Designing a minibinder against a YfiR family protein

The target is a YfiR family protein from Enterobacterales, possibly a single domain of it. Its binding site combines the edge of a beta sheet with a largely hydrophobic helical patch.

Target sequence: MSAASLPLRSEVHPAAADPVLAAGVRQTVAGIISYTRWPHLKGVPRLCVFRSATYAAALDGIDAGPDLWQAIPVADVNQALAEQCDALYFGQESQRQQLEAIGAYLPRPLLTIAEQAADCSAGSAFCLKFTDDRVGFSVNLDSLSRSGVRVHPDVLMLASAGSNRHG

Starting binder, 67 residues: MDLDKVSSEVVIEAFKRFIAELSKREGLFVEVTGSKIRDWVLEAIESFGKKNPEWYRLYLRLVREVQ

Co-folded model of the target and the binder:
């Protein structure tokens, strides 16, 4: 045993996401949502965040800033369907899982953002991309065209406008 | 050049190359995939050109190269 106050063998729990990237994720998602219009939505969109996401905590309402979205944590696709989400933020969900969620929401307008970029050829409309200190994204125009939301093309300038001179 | 007379395939391909070039030159950390929504692309390039007319000229050069 360890002393009761022993945090450990100097190993900290590896739970915390990189704060620079976490802030980048929060800023990027805020920007995407700010350029998105839902045809019948009044108020803020319900952003359902899959618990598998590395940066889920960055999207928590406490740290998200002004009321740009209502953050709703979800464990899986079934829970996301029960929450009547306006947007989904996928973490480690596979392309198949993303397509299942998207298909089950049709024809309901749905903004989709995937934290993993490997598979932006199908599935989510936006797929995040990361370097050591920057957050960017791919946008899939085919997925976007099927989403039921309208996203202003100025979204493409998020990674360069204002904050993106350095990444 | 009259972009209304350029095929959608060329308009969209040139735009993907335009975004890739801006990623290299300007640190724009975005990518575009897919093959649809010609009008969205034309609106995007109009917006980029309003912010920097040299970007519009770059896009027109890329259109000629794709053709």
């Amino acid at each position: 045993m360890s002393a009761a106050s022993l945090p450990l063998r100097s190993e900290v729990h590896p739970a915390a996401a990189d704060p620079v990237l976490a802030a980048g994720v929060r800023q990027t998602v805020a920007g995407i949502i700010s350029y998105t219009r839902w045809p019948h939505l009044k108020g803020v969109p319900r952003l359902c965040v899959f618990r598998s996401a590395t940066y889920a905590a960055a999207l928590d309402g406490i740290d998200a800033g002004p009321d740009l979205w209502q953050a709703i944590p979800v464990a899986d696709v079934n829970q996301a369907l029960a929450e009547q989400c306006d947007a989904l933020y996928f973490g480690q969900e596979s392309q198949r899982q993303q397509l299942e969620a998207i298909g089950a929401y049709l024809p309901r307008p749905l903004l989709t953002i995937a934290e993993q970029a490997a598979d932006c050829s199908a599935g989510s409309a936006f797929c995040l991309k990361f370097t050591d200190d920057r957050v960017g994204f791919s946008v899939n125009l085919d997925s976007l065209s099927r989403s039921g939301v309208r996203v202003h093309p100025d979204v493409l300038m998020l990674a360069s406008a204002g904050s993106n001179r350095h990444g | 050049m009259d972009l209304d007379k350029v095929s959608s395939e060329v308009v969209i391909e040139a735009f993907k190359r335009f975004i890739a070039e801006l990623s290299k030159r300007e640190g724009l950390f975005v990518e575009v995939t897919g093959s649809k929504i010609r009008d969205w692309v034309l609106e995007a390039i109009e917006s980029f050109g309003k912010k920097n007319p040299e970007w519009y000229r770059l896009y027109l050069r890329l259109v000629r190269e794709v053709q």

Every structure and verdict here is a prediction about the interface, untested by experiment.

Residues numbered above 100 belong to the target, and the others named here to the binder. The binder's strand pairs with target Phe137, Val139 and Leu141. A loop then leads to the binder's second helix, where Trp40 and Phe48 cover the patch around target Leu156. Each round changes the baseline, the best design so far.

Q: Round one puts Gly34Gln into the loop just after the binder's strand. How does it fare?

A: It ranks worse. Glycine only grazes target Asn140 and Asp142, whereas glutamine rests against both and against Ser121. However, it takes over Thr33's backbone hydrogen bond to Leu141, while Ser35 loses its bond to Asp142 and Trp40 leaves Leu144. Accommodating a side chain seems to distort the loop.

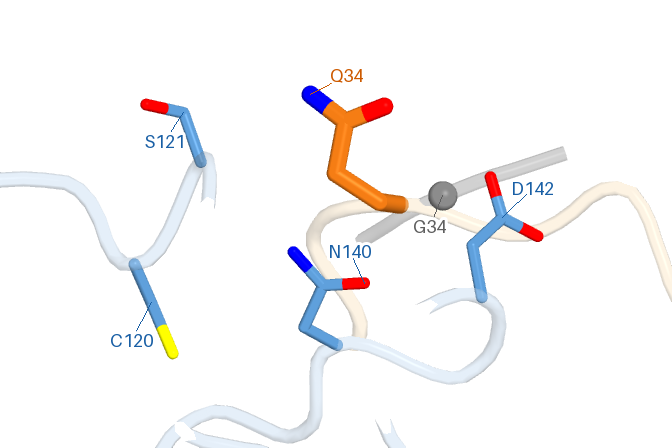
Gly34Gln, with the old residue in gray, the new in orange, and target Cys120, Ser121, Asn140 and Asp142 in blue. Dashes in these pictures mark polar contacts in a single prediction; some don't hold up in repeat predictions, and the text doesn't count them.

Q: What about an aromatic ring there, Gly34Tyr?

A: This comes out far behind in the prediction. The binder can no longer be placed reliably, so there are no new contacts to inspect. Plausibly the ring cannot fit where glycine skims the target.

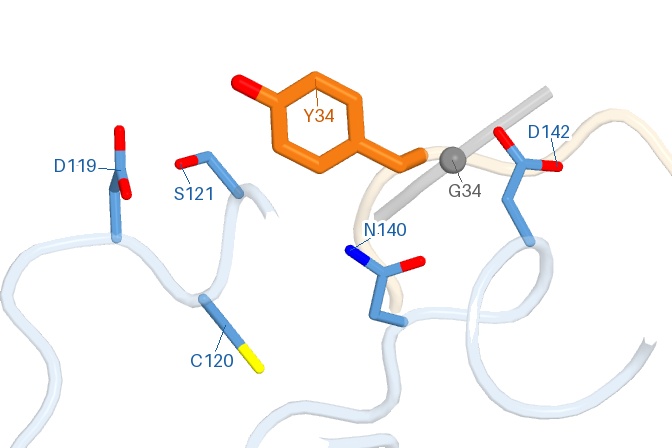
Gly34Tyr near target Ser121, Asn140 and Asp142.

Q: Thr33Val trades a hydroxyl for a methyl in the strand. What follows?

A: It ranks about level, and the baseline stays. Valine keeps threonine's backbone bonds to target Val139 and Leu141 and adds contact with Cys120 and Asn140. Both residues are beta-branched and suit strands, which may explain the tie.

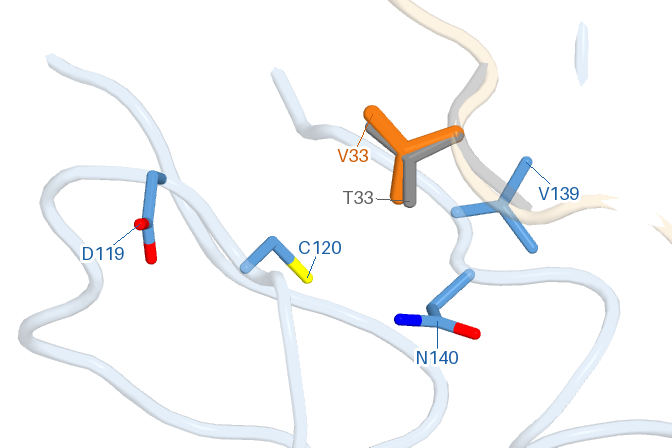
Thr33Val with target Cys120, Val139 and Asn140.

Q: Also in the strand, what does Glu31Tyr do?

A: It is expected to hurt. Glutamate forms a salt bridge with target Lys129. Tyrosine lies against that lysine and preserves the backbone pairing with Phe137 and Val139, so the missing negative charge is the likely cost.

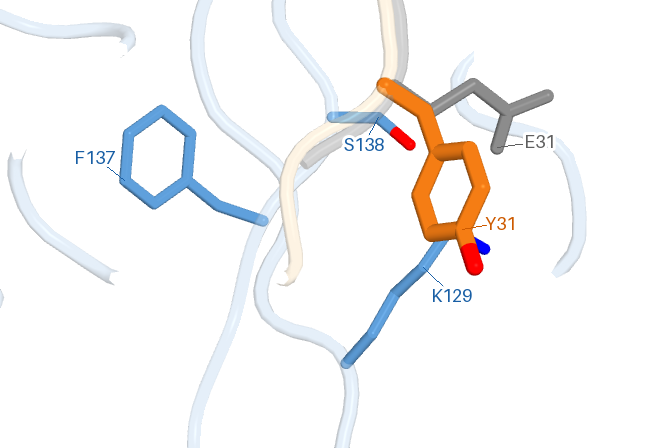
Glu31Tyr beside target Lys129, Phe137 and Ser138.

Q: And a smaller residue, Glu31Thr?

A: That ranks worse too. Backbone pairing survives, but the salt bridge and the contact with target Ser138 go. A new hydrogen bond from Thr33 to Asn140 apparently cannot compensate.

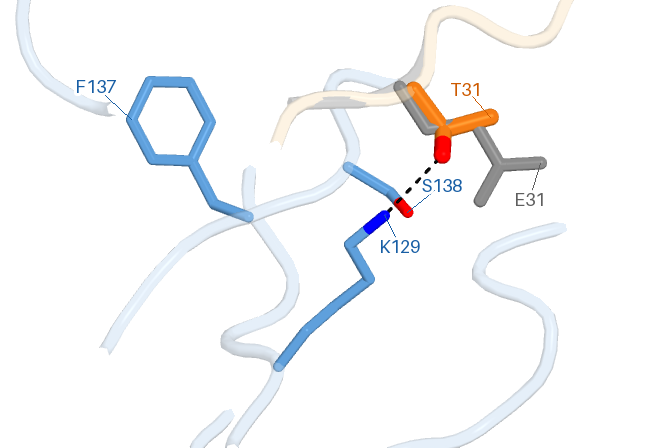
Glu31Thr beside target Lys129, Phe137 and Ser138.

Q: Moving to the second helix, how does Phe48Glu compare?

A: It ranks far worse. Phenylalanine nestles against target Leu156 and Met157, while glutamate scarcely reaches Met157. Binder Lys51 also leaves that methionine for a salt bridge with Asp154. Replacing a ring with a charge probably leaves this greasy surface poorly covered.

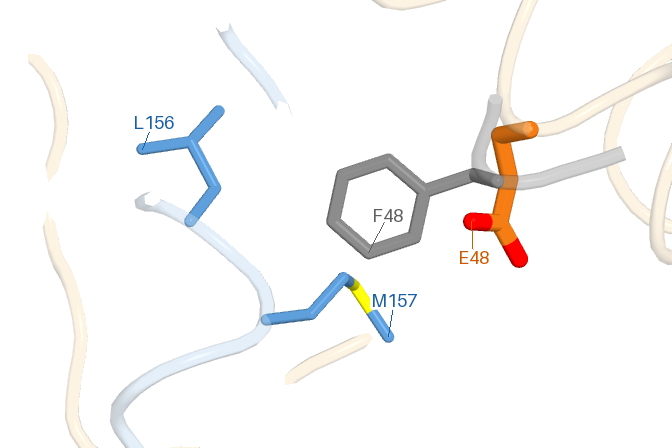
Phe48Glu with target Leu156 and Met157.

Q: Back in the strand, what comes of Glu31Arg?

A: It comes out behind in the prediction. Arginine retains the backbone bonds and the contact with target Ser138, but a positive side chain cannot form the salt bridge to Lys129. Again, charge appears to matter.

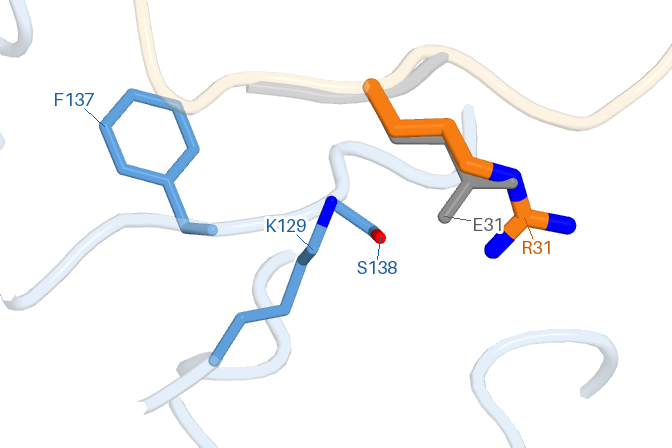
Glu31Arg beside target Lys129, Phe137 and Ser138.

Q: How does the loop respond to Gly34Lys?

A: The change is expected to hurt badly. As with tyrosine, no dependable bound arrangement emerges. Even a flexible side chain may be too much for the space beside target Asn140 and Asp142.

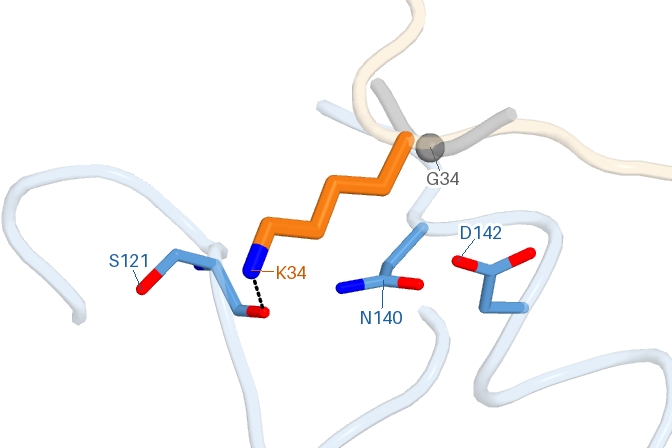
Gly34Lys near target Ser121, Asn140 and Asp142.

Q: What if lysine goes one position along, as Ser35Lys?

A: It ranks better and becomes the baseline. Serine and lysine make the same backbone hydrogen bond to target Asp142, so the contacts at this position do not explain the gain. Longer-range attraction to the aspartate is one possibility.

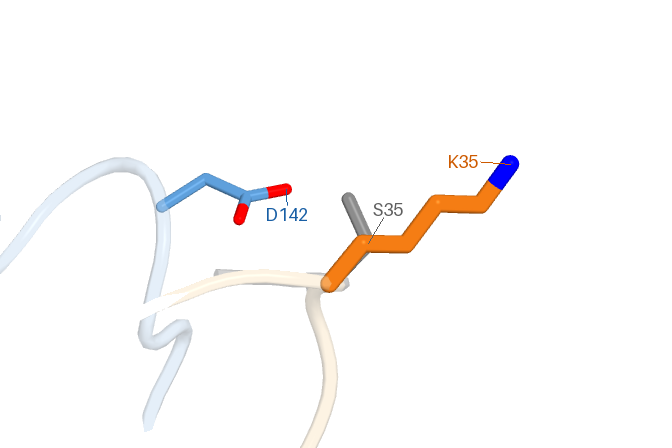
Ser35Lys with target Asp142.

Q: With Lys35 in place, how does Thr33Val do?

A: This time it ranks worse. Valine again touches target Cys120 and Asn140, but in this baseline threonine makes an additional hydrogen bond to the backbone of Val139, which valine cannot supply. Binder Glu43 also loses links to Arg150 and His152. The hydroxyl's value seems to depend on its surroundings.

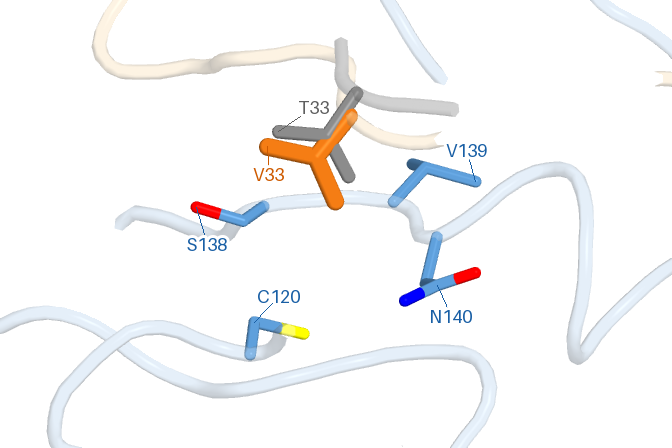
Thr33Val with target Cys120, Ser138, Val139 and Asn140.

Q: Further into the loop, what is the effect of Lys36Ser?

A: It comes out far behind, with no trustworthy placement predicted for the binder. Lys36 bonds through its backbone to target Asp142 and sits near the similarly charged Arg146. Serine could in principle keep that bond and ease the repulsion, so the contacts leave this result unexplained.

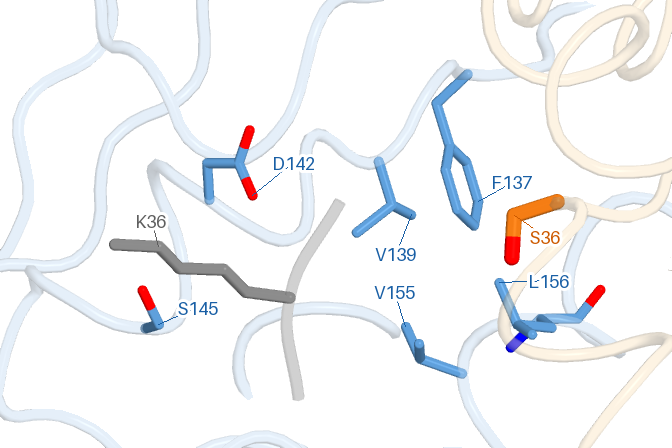
Lys36Ser laid onto the earlier design's pose, with target residues including Asp142 and Ser145.

Q: How does Glu31Arg fare on the Lys35 baseline?

A: Here it ranks far worse. The strand stays paired and Thr33 gains a hydrogen bond to target Cys120, but the Lys129 salt bridge disappears again. That probably accounts for the direction, though not for the larger drop.

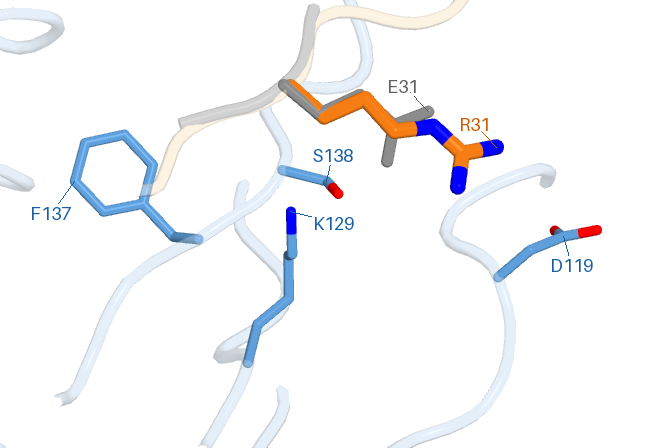
Glu31Arg with target Asp119, Lys129, Phe137 and Ser138.

Q: What happens with Tyr56Lys, in the third helix?

A: It is expected to hurt a great deal. Neither residue keeps consistent contact with the target, yet contacts shift elsewhere: Thr33 loses its extra bond to Val139, for instance, while Ile19 reaches Leu156. Tyrosine may support the binder's own fold, though the contacts cannot establish this.

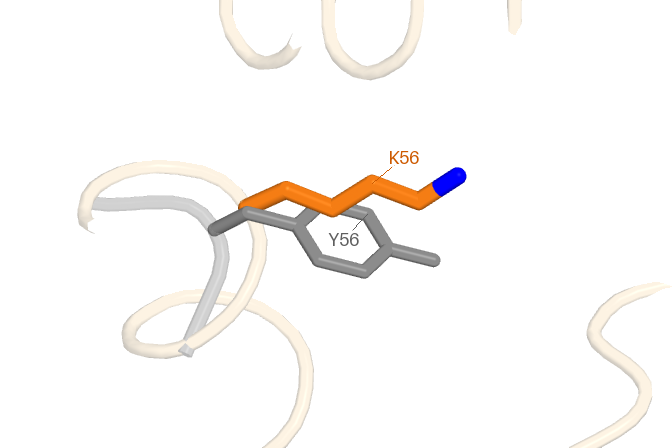
Tyr56Lys, with no target residue near enough to draw.

Q: And Lys51Gln, in the second helix?

A: It comes out behind in the prediction. Both side chains lean on target Met157, and Gly27 even gains a backbone bond to Ala161, so no lost contact explains it. Lysine pairs with target Asp154 in several other variants, suggesting that its charge is useful.

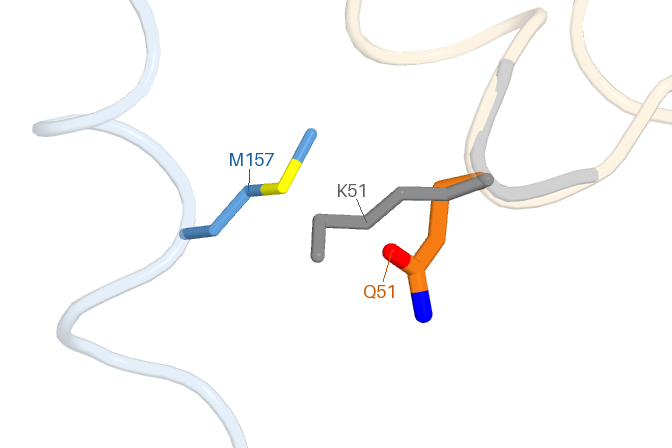
Lys51Gln with target Met157.

Q: Ile37Gly removes a side chain from the loop before the second helix. Where does it rank?

A: It ranks far better and joins Lys35 in the baseline. Isoleucine touches target Leu141 and Ser145, while glycine makes no lasting contact. Elsewhere, binder Ile19 now meets Leu156, and Leu22 and Leu28 meet Met157, although Lys51 leaves Met157 and Glu43 loses Arg150 and His152. A smaller, more flexible loop residue may let the first helix settle onto the hydrophobic patch. The Ile19 and Leu28 contacts also appear in losing variants, so they alone are not enough.

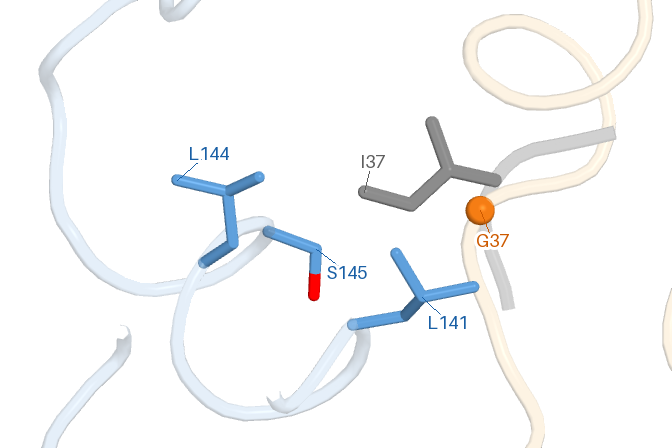
Ile37Gly near target Leu141, Leu144 and Ser145.

Q: With Gly37 in the loop, what does Gly34Asn bring?

A: It ranks far worse. Where glycine only brushes the target, asparagine hydrogen-bonds to Ser121 and Asn140 and presses against Asp142, but binder Leu22 loses Met157. The local gains may come at the expense of loop shape and overall fit.

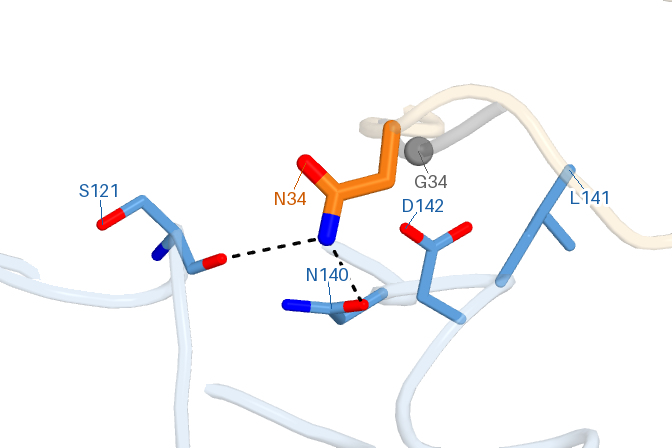
Gly34Asn with target Ser121, Asn140, Leu141 and Asp142.

The best design overall is Ser35Lys/Ile37Gly, which ranks far better than the start and has a confidently predicted interface.

Final sequence: MDLDKVSSEVVIEAFKRFIAELSKREGLFVEVTGKKGRDWVLEAIESFGKKNPEWYRLYLRLVREVQ

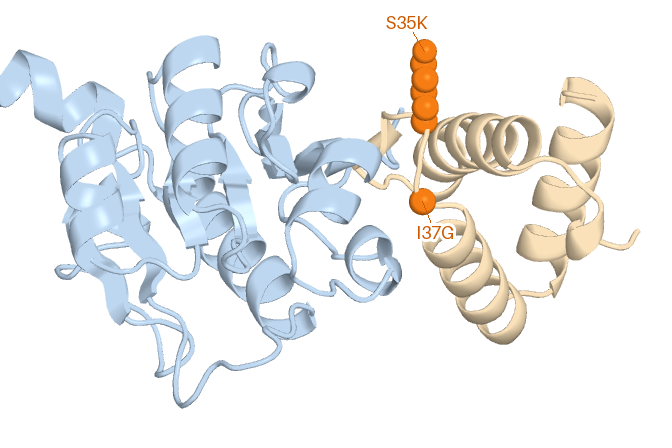
The whole final complex, with the target pale blue, the binder pale orange and the changed side chains as orange spheres.

The predictions favor a binder that extends the target's sheet, with Phe29, Glu31 and Thr33 bonding backbone to backbone with target Phe137, Val139 and Leu141. Phe29 also spreads its ring over the neighboring strands. Position 31 does best with a negative charge facing Lys129, and threonine at 33 matches or beats valine.

Over the helical patch, they favor large hydrophobic side chains. Phe48 covers target Pro153, Leu156 and Met157, and a glutamate there is strongly disfavored. Trp40, Phe15, Ile19, Leu22, Leu28, Val32 and Trp55 complete the cover, although no round changes them. At the rim, Lys51 offers a positive charge to Asp154.

In the loop, the predictions favor glycine at 34 and 37 and lysine at 35 and 36, whose backbones bond to target Asp142. They argue against adding a side chain at 34, even one that gains contacts, and against treating a residue such as Tyr56 as free to change because it lies off the interface.